# Nanobody substitutions against a Eutetramitia HIT domain protein

The starting design was a 119-residue nanobody (VHH), modelled with all three CDR loops against a HIT domain-containing protein from Eutetramitia, possibly one domain of a longer chain. All structures and binding outcomes here were computed, and none was measured.

Target: MSEHHQHGNKPGVSADHLAVNPSDTLFAKFARGELACAKVYEDDDVLCFKDINPQAPVHFLIIPKQVQLGNVHSATENDIQALGKLLYVAGLVAKQENLLDGYRLVINSGIHGQQSINYLHIHMIAGRHMKWPPG

Starting nanobody: QVQLVESGGGLVQAGGSLRLSCGASGTISDILRMGWYRQASGKQRELVASIPYDDRTKYADSVKGRFTISRDNAKNTVYLQMNSLKPEDTAVYYCKALAALAKGAYPYWGQGTQVTVSS

Computed backbone of the complex, before any changes:
Amino acid sequence: MSEHHQHGNKPGVSADHLAVNPSDTLFAKFARGELACAKVYEDDDVLCFKDINPQAPVHFLIIPKQVQLGNVHSATENDIQALGKLLYVAGLVAKQENLLDGYRLVINSGIHGQQSINYLHIHMIAGRHMKWPPG
Amino acid sequence: QVQLVESGGGLVQAGGSLRLSCGASGTISDILRMGWYRQASGKQRELVASIPYDDRTKYADSVKGRFTISRDNAKNTVYLQMNSLKPEDTAVYYCKALAALAKGAYPYWGQGTQVTVSS
């Protein structure tokens, strides 16, 4: 069922994952407290937790709690503060975790962005020198 | 409580194929990762292939290009297609699921299914 790709080992990023309603995703259940995750930071608006499949010594995911967006382009003007809070919390987490030597924030969108779950999340990747180009 | 049921094992000639299935049942909320491990006689259990919720699969070097892991999200079932089987693939194959629960993530193991590859 999954669309395969470039290596026979291409991640199973497929339209099936992106067809799931954001409120029904694993990340929505983390945001609502229905399932446990490895929390790094949490307030009323934002949850930051560790990725179970880390790609660097530090790999966090930052998600909104009060809005259930699949991606950035689904946002409306009413979501501006929620989006801004995500970046603000990324900065707070960077300080909390002593990541000021550098980090990269990534939002994957759609099939080409290799979005794997239909709930807006920011990857925070740190603890090593990041490669160039980004992709 | 989660139960895993493997099927599809058996005896096969070298060069042949088998497909293993692992269905999860019980009170699963969400599965973070499923995978296949194998244990040959006298050896430690080793990862063969895994498929996390983001479908970024991983394979042991010894099986790359020959084995393919996939899953059916609606059925909480994972499959391992094993092609070009070799005698060294002989082992008991175990399904593992890492499930997210309200209290934390917990690993569950199946009972195992024997795969025997004759030369």

Numbering runs sequentially along each chain, not by an antibody scheme. In CDR1, D30 formed a salt bridge with target K29 and lay against target L35, while L32 rested on target L26 and I52. In CDR2, Y53 covered target L26, F27 and I52, and D55 hydrogen-bonded to target H17. In CDR3, A100 met target L35, and L101 made a backbone-to-backbone hydrogen bond with target A36.

Each variant carried substitutions in the nanobody and was compared with the reference, the best design up to that point.

## R56N and A105K

The predicted effect of R56N with A105K was strongly negative. R56 had only grazed target N53, and A105 had no consistent partner. The variant could not be placed reliably on the target, and those sparse contacts did not explain why.

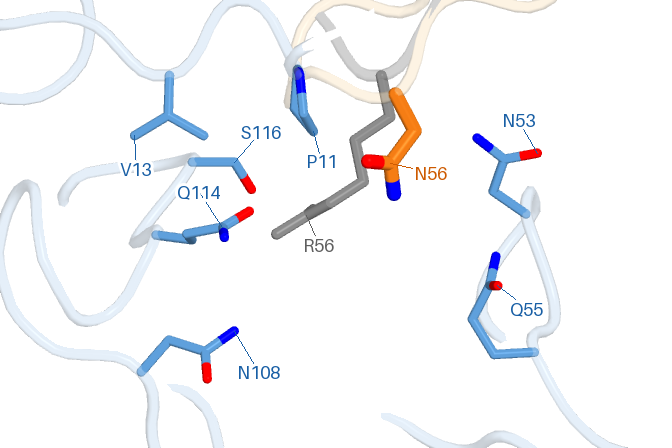
R56N overlaid on the reference pose near target N53 and Q55, with the old side chain gray, the new one orange and target residues blue. The close-ups each come from a single predicted structure, whose polar contacts are dashed; the discussion ignores those that don't recur across predictions.

## S29W, D30L and R56F

S29W, D30L and R56F gave a large predicted loss. No dependable binding mode emerged. Leucine could not keep D30's salt bridge to target K29, and bulky rings replaced side chains that had lightly touched target K29 and N53. Any of these may have contributed.

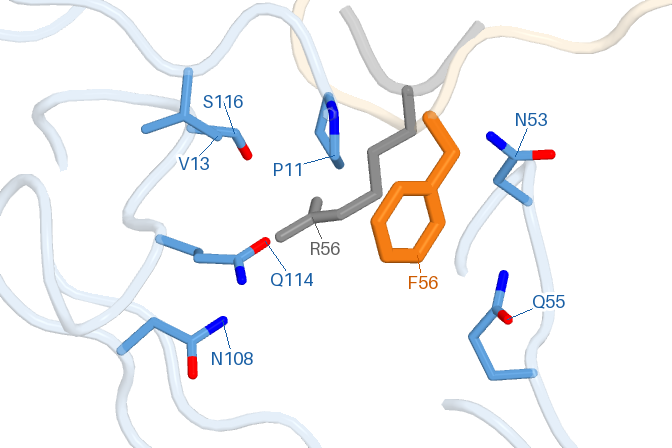
R56F overlaid on the reference pose near target N53, Q55 and S116.

## L32Y, Y53F and D54I

With L32Y, Y53F and D54I, predicted binding was much weaker. The model settled on no clear complex. L32 and Y53 had shared target L26 and I52, so a larger residue at 32 may have crowded that patch. D54I also removed a charge near target G12 and S116.

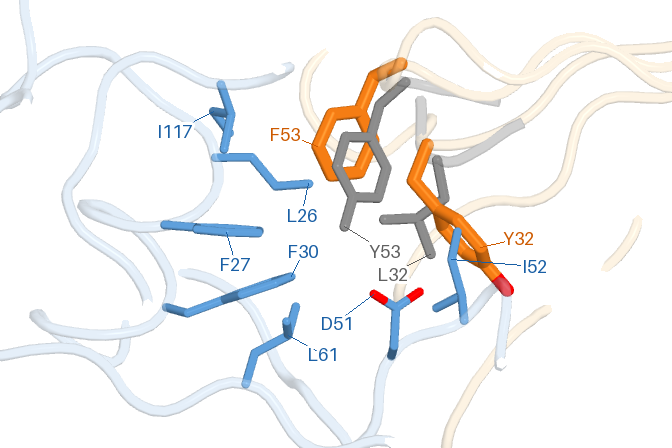
Y53F and L32Y overlaid on the reference pose near target L26, F27 and I52.

## Y53F, D54S and R56L

Combining Y53F, D54S and R56L was computed to be highly unfavorable. The pose became uncertain. Phenylalanine retained the ring that had covered target L26, F27 and I52, so the polar groups lost across CDR2 were a possible cause.

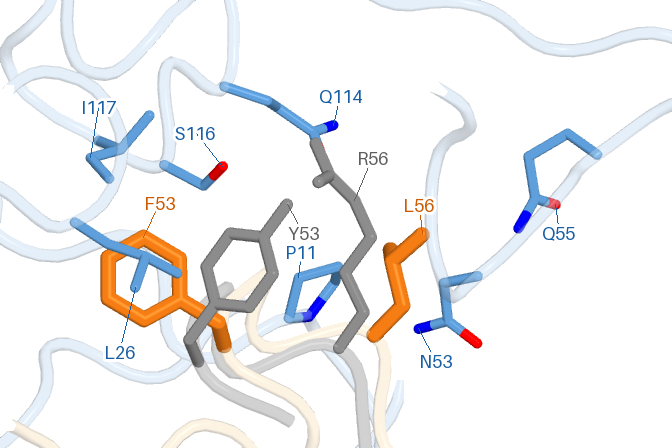
Y53F and R56L overlaid on the reference pose near target L26, N53 and I117.

## P52A and L101T

P52A with L101T produced a predicted gain. A52 gave up proline's faint contact with target N53. T101 kept the bond to target A36, which used only backbone atoms. Elsewhere, nanobody R33 gained a hydrogen bond to the backbone of target I52, and Y53 reached target I117. Removing proline may have let CDR2 settle, though neither substitution was tested alone. This variant became the reference.

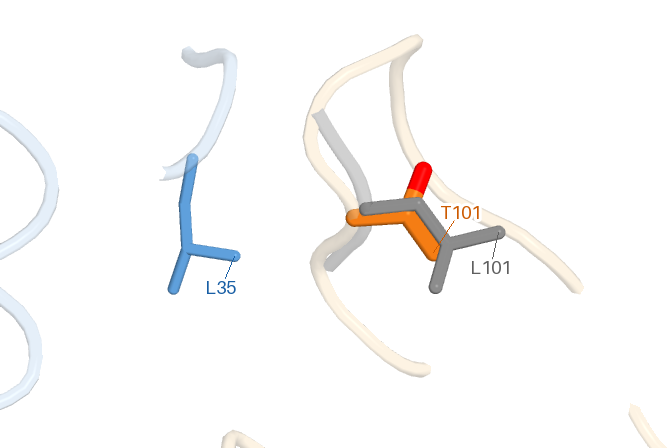
L101T beside target L35.

## L32N, D55R and R56W

The variant with L32N, D55R and R56W was predicted to bind far more weakly. Its placement was unresolved. In the reference, L32 lay against target I52, D55 hydrogen-bonded to target H17, and R56 bonded to the backbone of target N53. A polar amide, a reversed charge and a bulky indole plausibly disturbed these contacts.

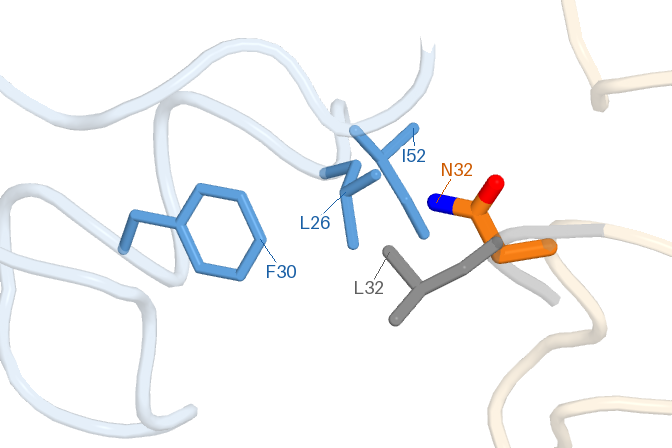
L32N overlaid on the reference pose near target L26, F30 and I52.

## Y53G, D54N and R56M

A large predicted loss followed Y53G, D54N and R56M. No reliable pose remained. Glycine left nothing to cover target L26, F27, I52 and I117, and methionine could not reproduce arginine's hydrogen bond to target N53. D54 had only brushed target S116.

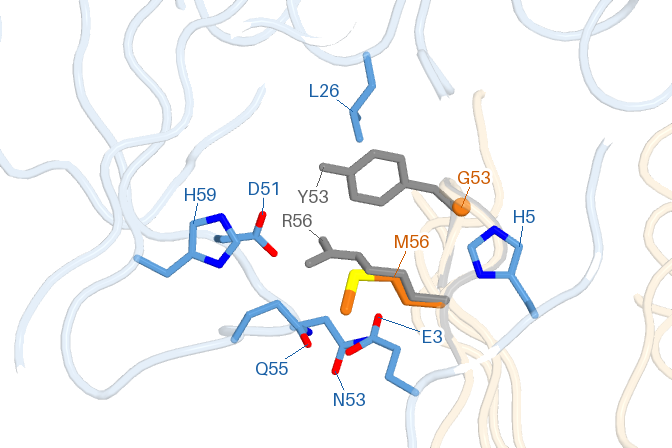
Y53G and R56M overlaid on the reference pose near target L26, D51 and N53.

## Y53E, Y59R and G104P

For Y53E, Y59R and G104P, the predicted effect was sharply negative. The complex was poorly defined. Glutamate brought a charge to the hydrophobic patch under Y53, a likely penalty. Y59 had no steady contact, while proline may have constrained CDR3 near target A36.

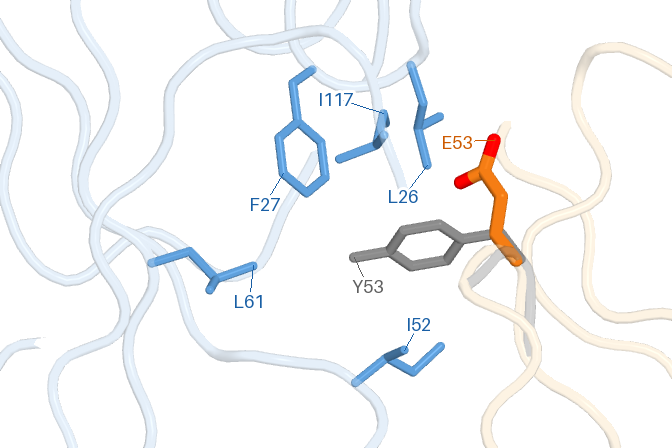
Y53E overlaid on the reference pose near target L26, F27, I52 and I117.

## Y53L, R56I and T57I

Y53L, R56I and T57I together were computed to be very unfavorable. The model found no convincing placement. Leucine kept position 53 hydrophobic but lacked a flat ring, and I56 could not make a side-chain hydrogen bond to target N53. T57 had held no regular contact.

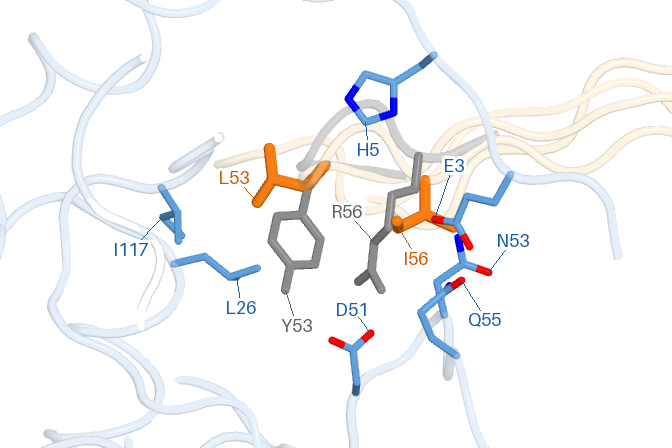
Y53L and R56I overlaid on the reference pose near target L26, N53 and I117.

## R56T, T101M and G104M

Predicted binding was far weaker with R56T, T101M and G104M. The binding mode was again uncertain. Threonine was probably too short to reach target N53 as arginine had, and the methionines added bulk where CDR3 met target A36.

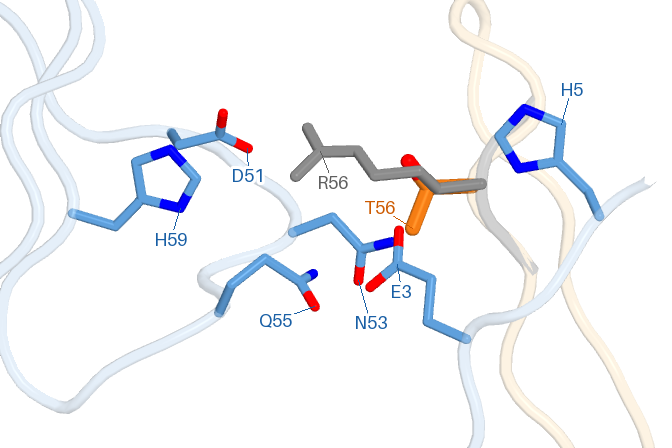
R56T overlaid on the reference pose near target D51, N53 and Q55.

## Y53V, D54Q and R56M

Y53V, D54Q and R56M led to a steep predicted loss. No trustworthy complex was obtained. Valine was likely too small to span target L26, F27, I52 and I117, and the charges beside target S116 and N53 were removed as well.

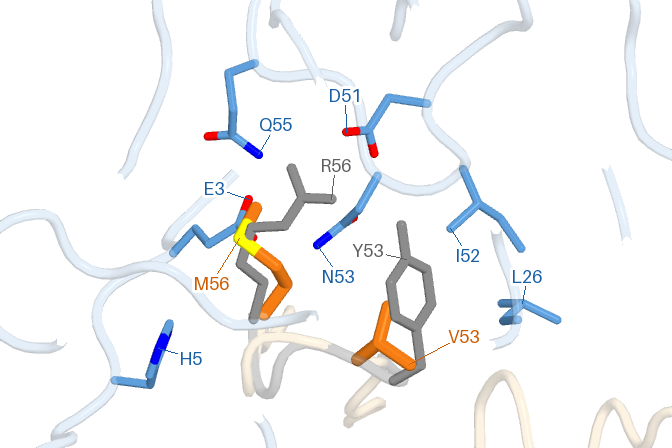
Y53V and R56M overlaid on the reference pose near target L26, I52 and N53.

## D30Y, T57I and A102K

The variant carrying D30Y, T57I and A102K was predicted to bind more tightly. The pose shifted, and Y30 traded the salt bridge with target K29 for packing against target L26 and L35, leucines well suited to an aromatic ring. K102 lay against target E34, where alanine had made only glancing contact and a positive charge was plausibly welcome. I57 just reached target E3. All three substitutions entered the reference.

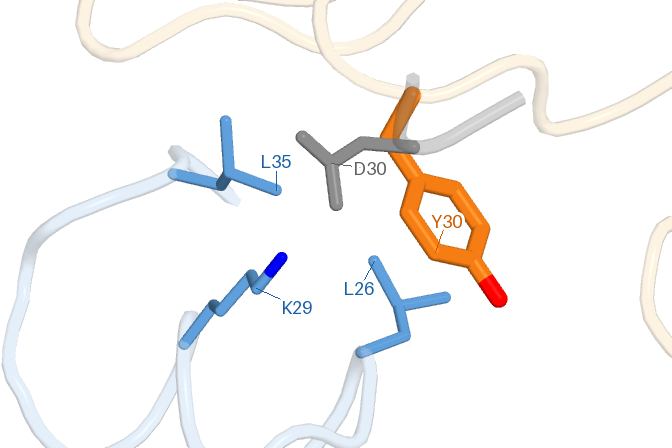
D30Y beside target L26, K29 and L35.

## R33M and A105Q

The predicted effect of R33M with A105Q was positive. M33 lost arginine's hydrogen bonds to target I52 and N53 and only skimmed I52. As the pose shifted, Q105 bonded to the backbone of target A36, which alanine's side chain could not do. That bond may have outweighed the losses. Both substitutions were carried forward.

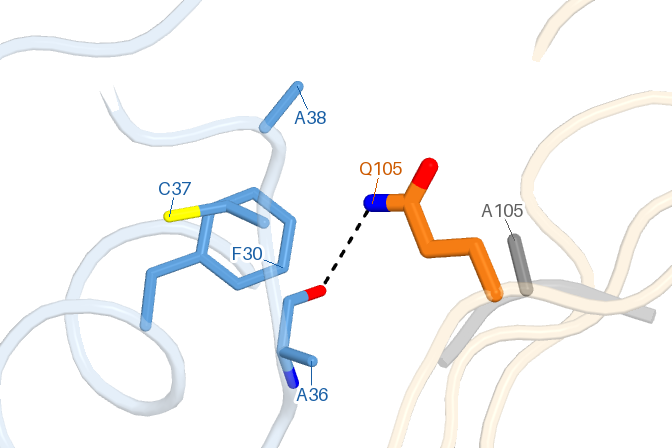
A105Q beside target F30, A36, C37 and A38.

## R56H, G104F and P107T

R56H, G104F and P107T left predicted binding about the same. H56 stayed against target N53 but lost arginine's hydrogen bond there and its salt bridge to target D51. The pose moved, and nanobody D54 gained a possibly compensating bond to target S116. F104 only grazed target A36, as glycine had, and position 107 remained without a partner. The reference was kept.

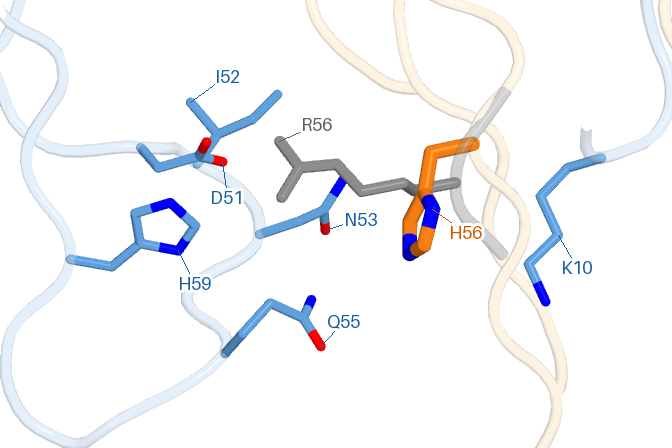
R56H beside target D51, N53 and Q55.

## S29N and Y53F

S29N with Y53F was computed to be roughly neutral. F53 covered target L26, F27 and I52 just as tyrosine had, suggesting that the hydroxyl was dispensable and that the earlier losses with Y53F owed more to accompanying substitutions. N29, like serine, brushed target L35. Nanobody D54 gained a bond to target S116, while R56 lost its bond to target N53. The reference stood.

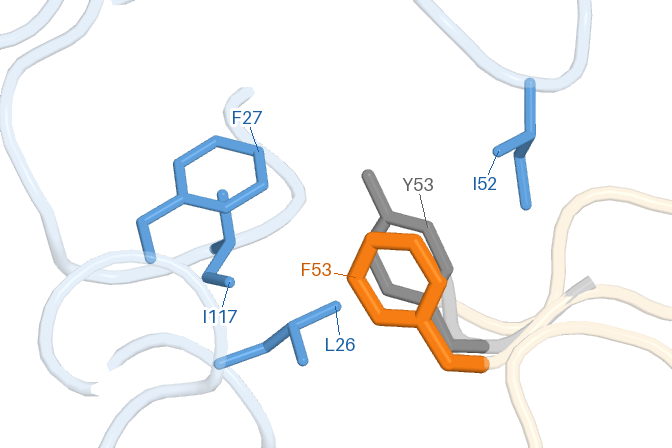
Y53F beside target L26, F27, I52 and I117.

## Y53R, A100L and T101S

With Y53R, A100L and T101S came a large predicted loss. The nanobody had no well-defined pose. Arginine put a charge on the hydrophobic patch, and L100 may have been too large where alanine met target L35. Serine could in principle have kept the backbone bond to target A36.

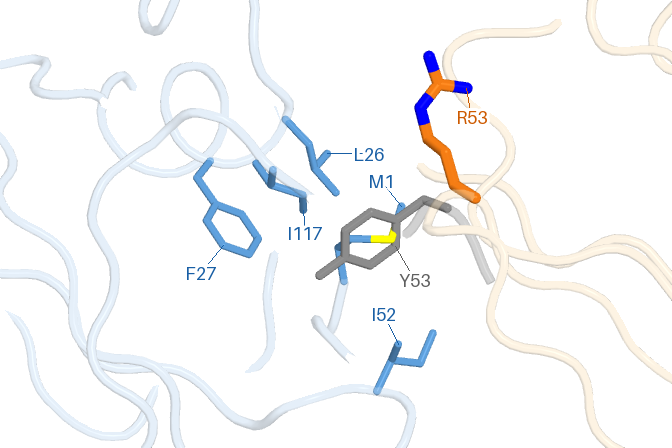
Y53R overlaid on the reference pose near target L26, F27 and I52.

## R56H, A99I and P107T

R56H, A99I and P107T made predicted binding stronger. H56 again kept the packing on target N53 without arginine's polar bonds. Nanobody D54 bonded to target S116, and D55 gained packing against target H17. Neither I99 nor T107 steadily touched the target. Compared with the neutral R56H variant, this one added A99I and omitted G104F, so either difference could have mattered, and the contacts did not settle which. It became the reference.

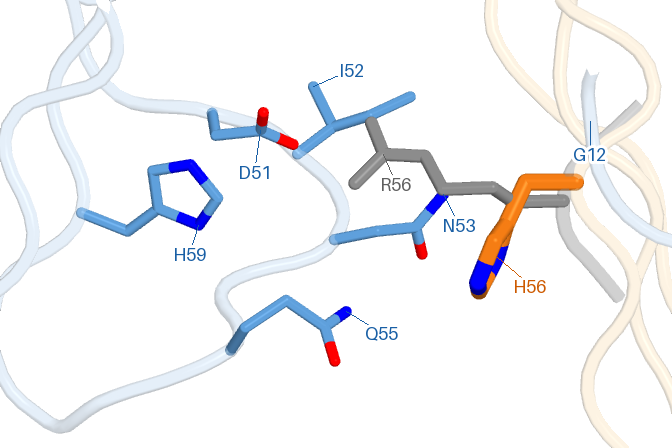
R56H beside target D51, I52 and N53.

## The resulting design

The best design carried D30Y, R33M, P52A, R56H, T57I, A99I, L101T, A102K, A105Q and P107T. It was predicted to bind far more tightly than the start, with a confidently modelled interface.

Final nanobody: QVQLVESGGGLVQAGGSLRLSCGASGTISYILMMGWYRQASGKQRELVASIAYDDHIKYADSVKGRFTISRDNAKNTVYLQMNSLKPEDTAVYYCKALIATKKGQYTYWGQGTQVTVSS

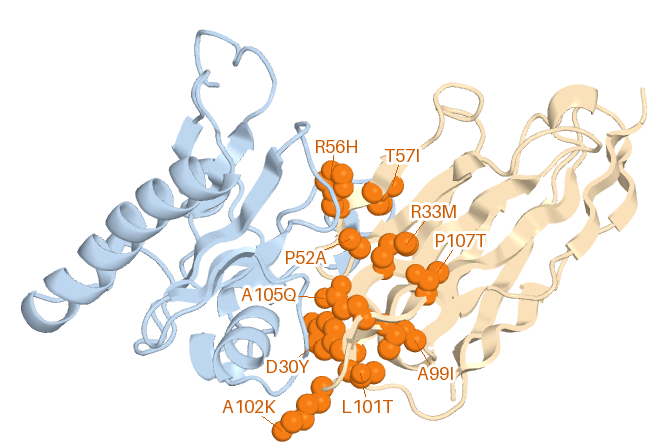
The whole final complex, with the target pale blue, the nanobody pale orange and side chains that differ from the start as orange spheres.

## What the predictions favored

The predictions favored hydrophobic cover over target L26, F27, L35, I52 and I117. On the nanobody, this meant tyrosine or phenylalanine at 53, tyrosine at 30, leucine at 32 and a small alanine at 100.

Around that patch, the favored design kept D54 and D55 as hydrogen-bond partners for target S116 and H17, with histidine at 56 against target N53; arginine also served there. In CDR3, the T101 backbone and Q105 bonded to the backbone of target A36, and K102 lay against target E34. The salt bridges to target K29 and D51 could be given up.

Small, aliphatic or charged residues at 53, anything tried at 56 other than arginine or histidine, and replacements of L32, D54, D55 or A100 appeared only in variants with large predicted losses. The predictions argued for avoiding them, although each came with other substitutions and none was shown to be responsible alone.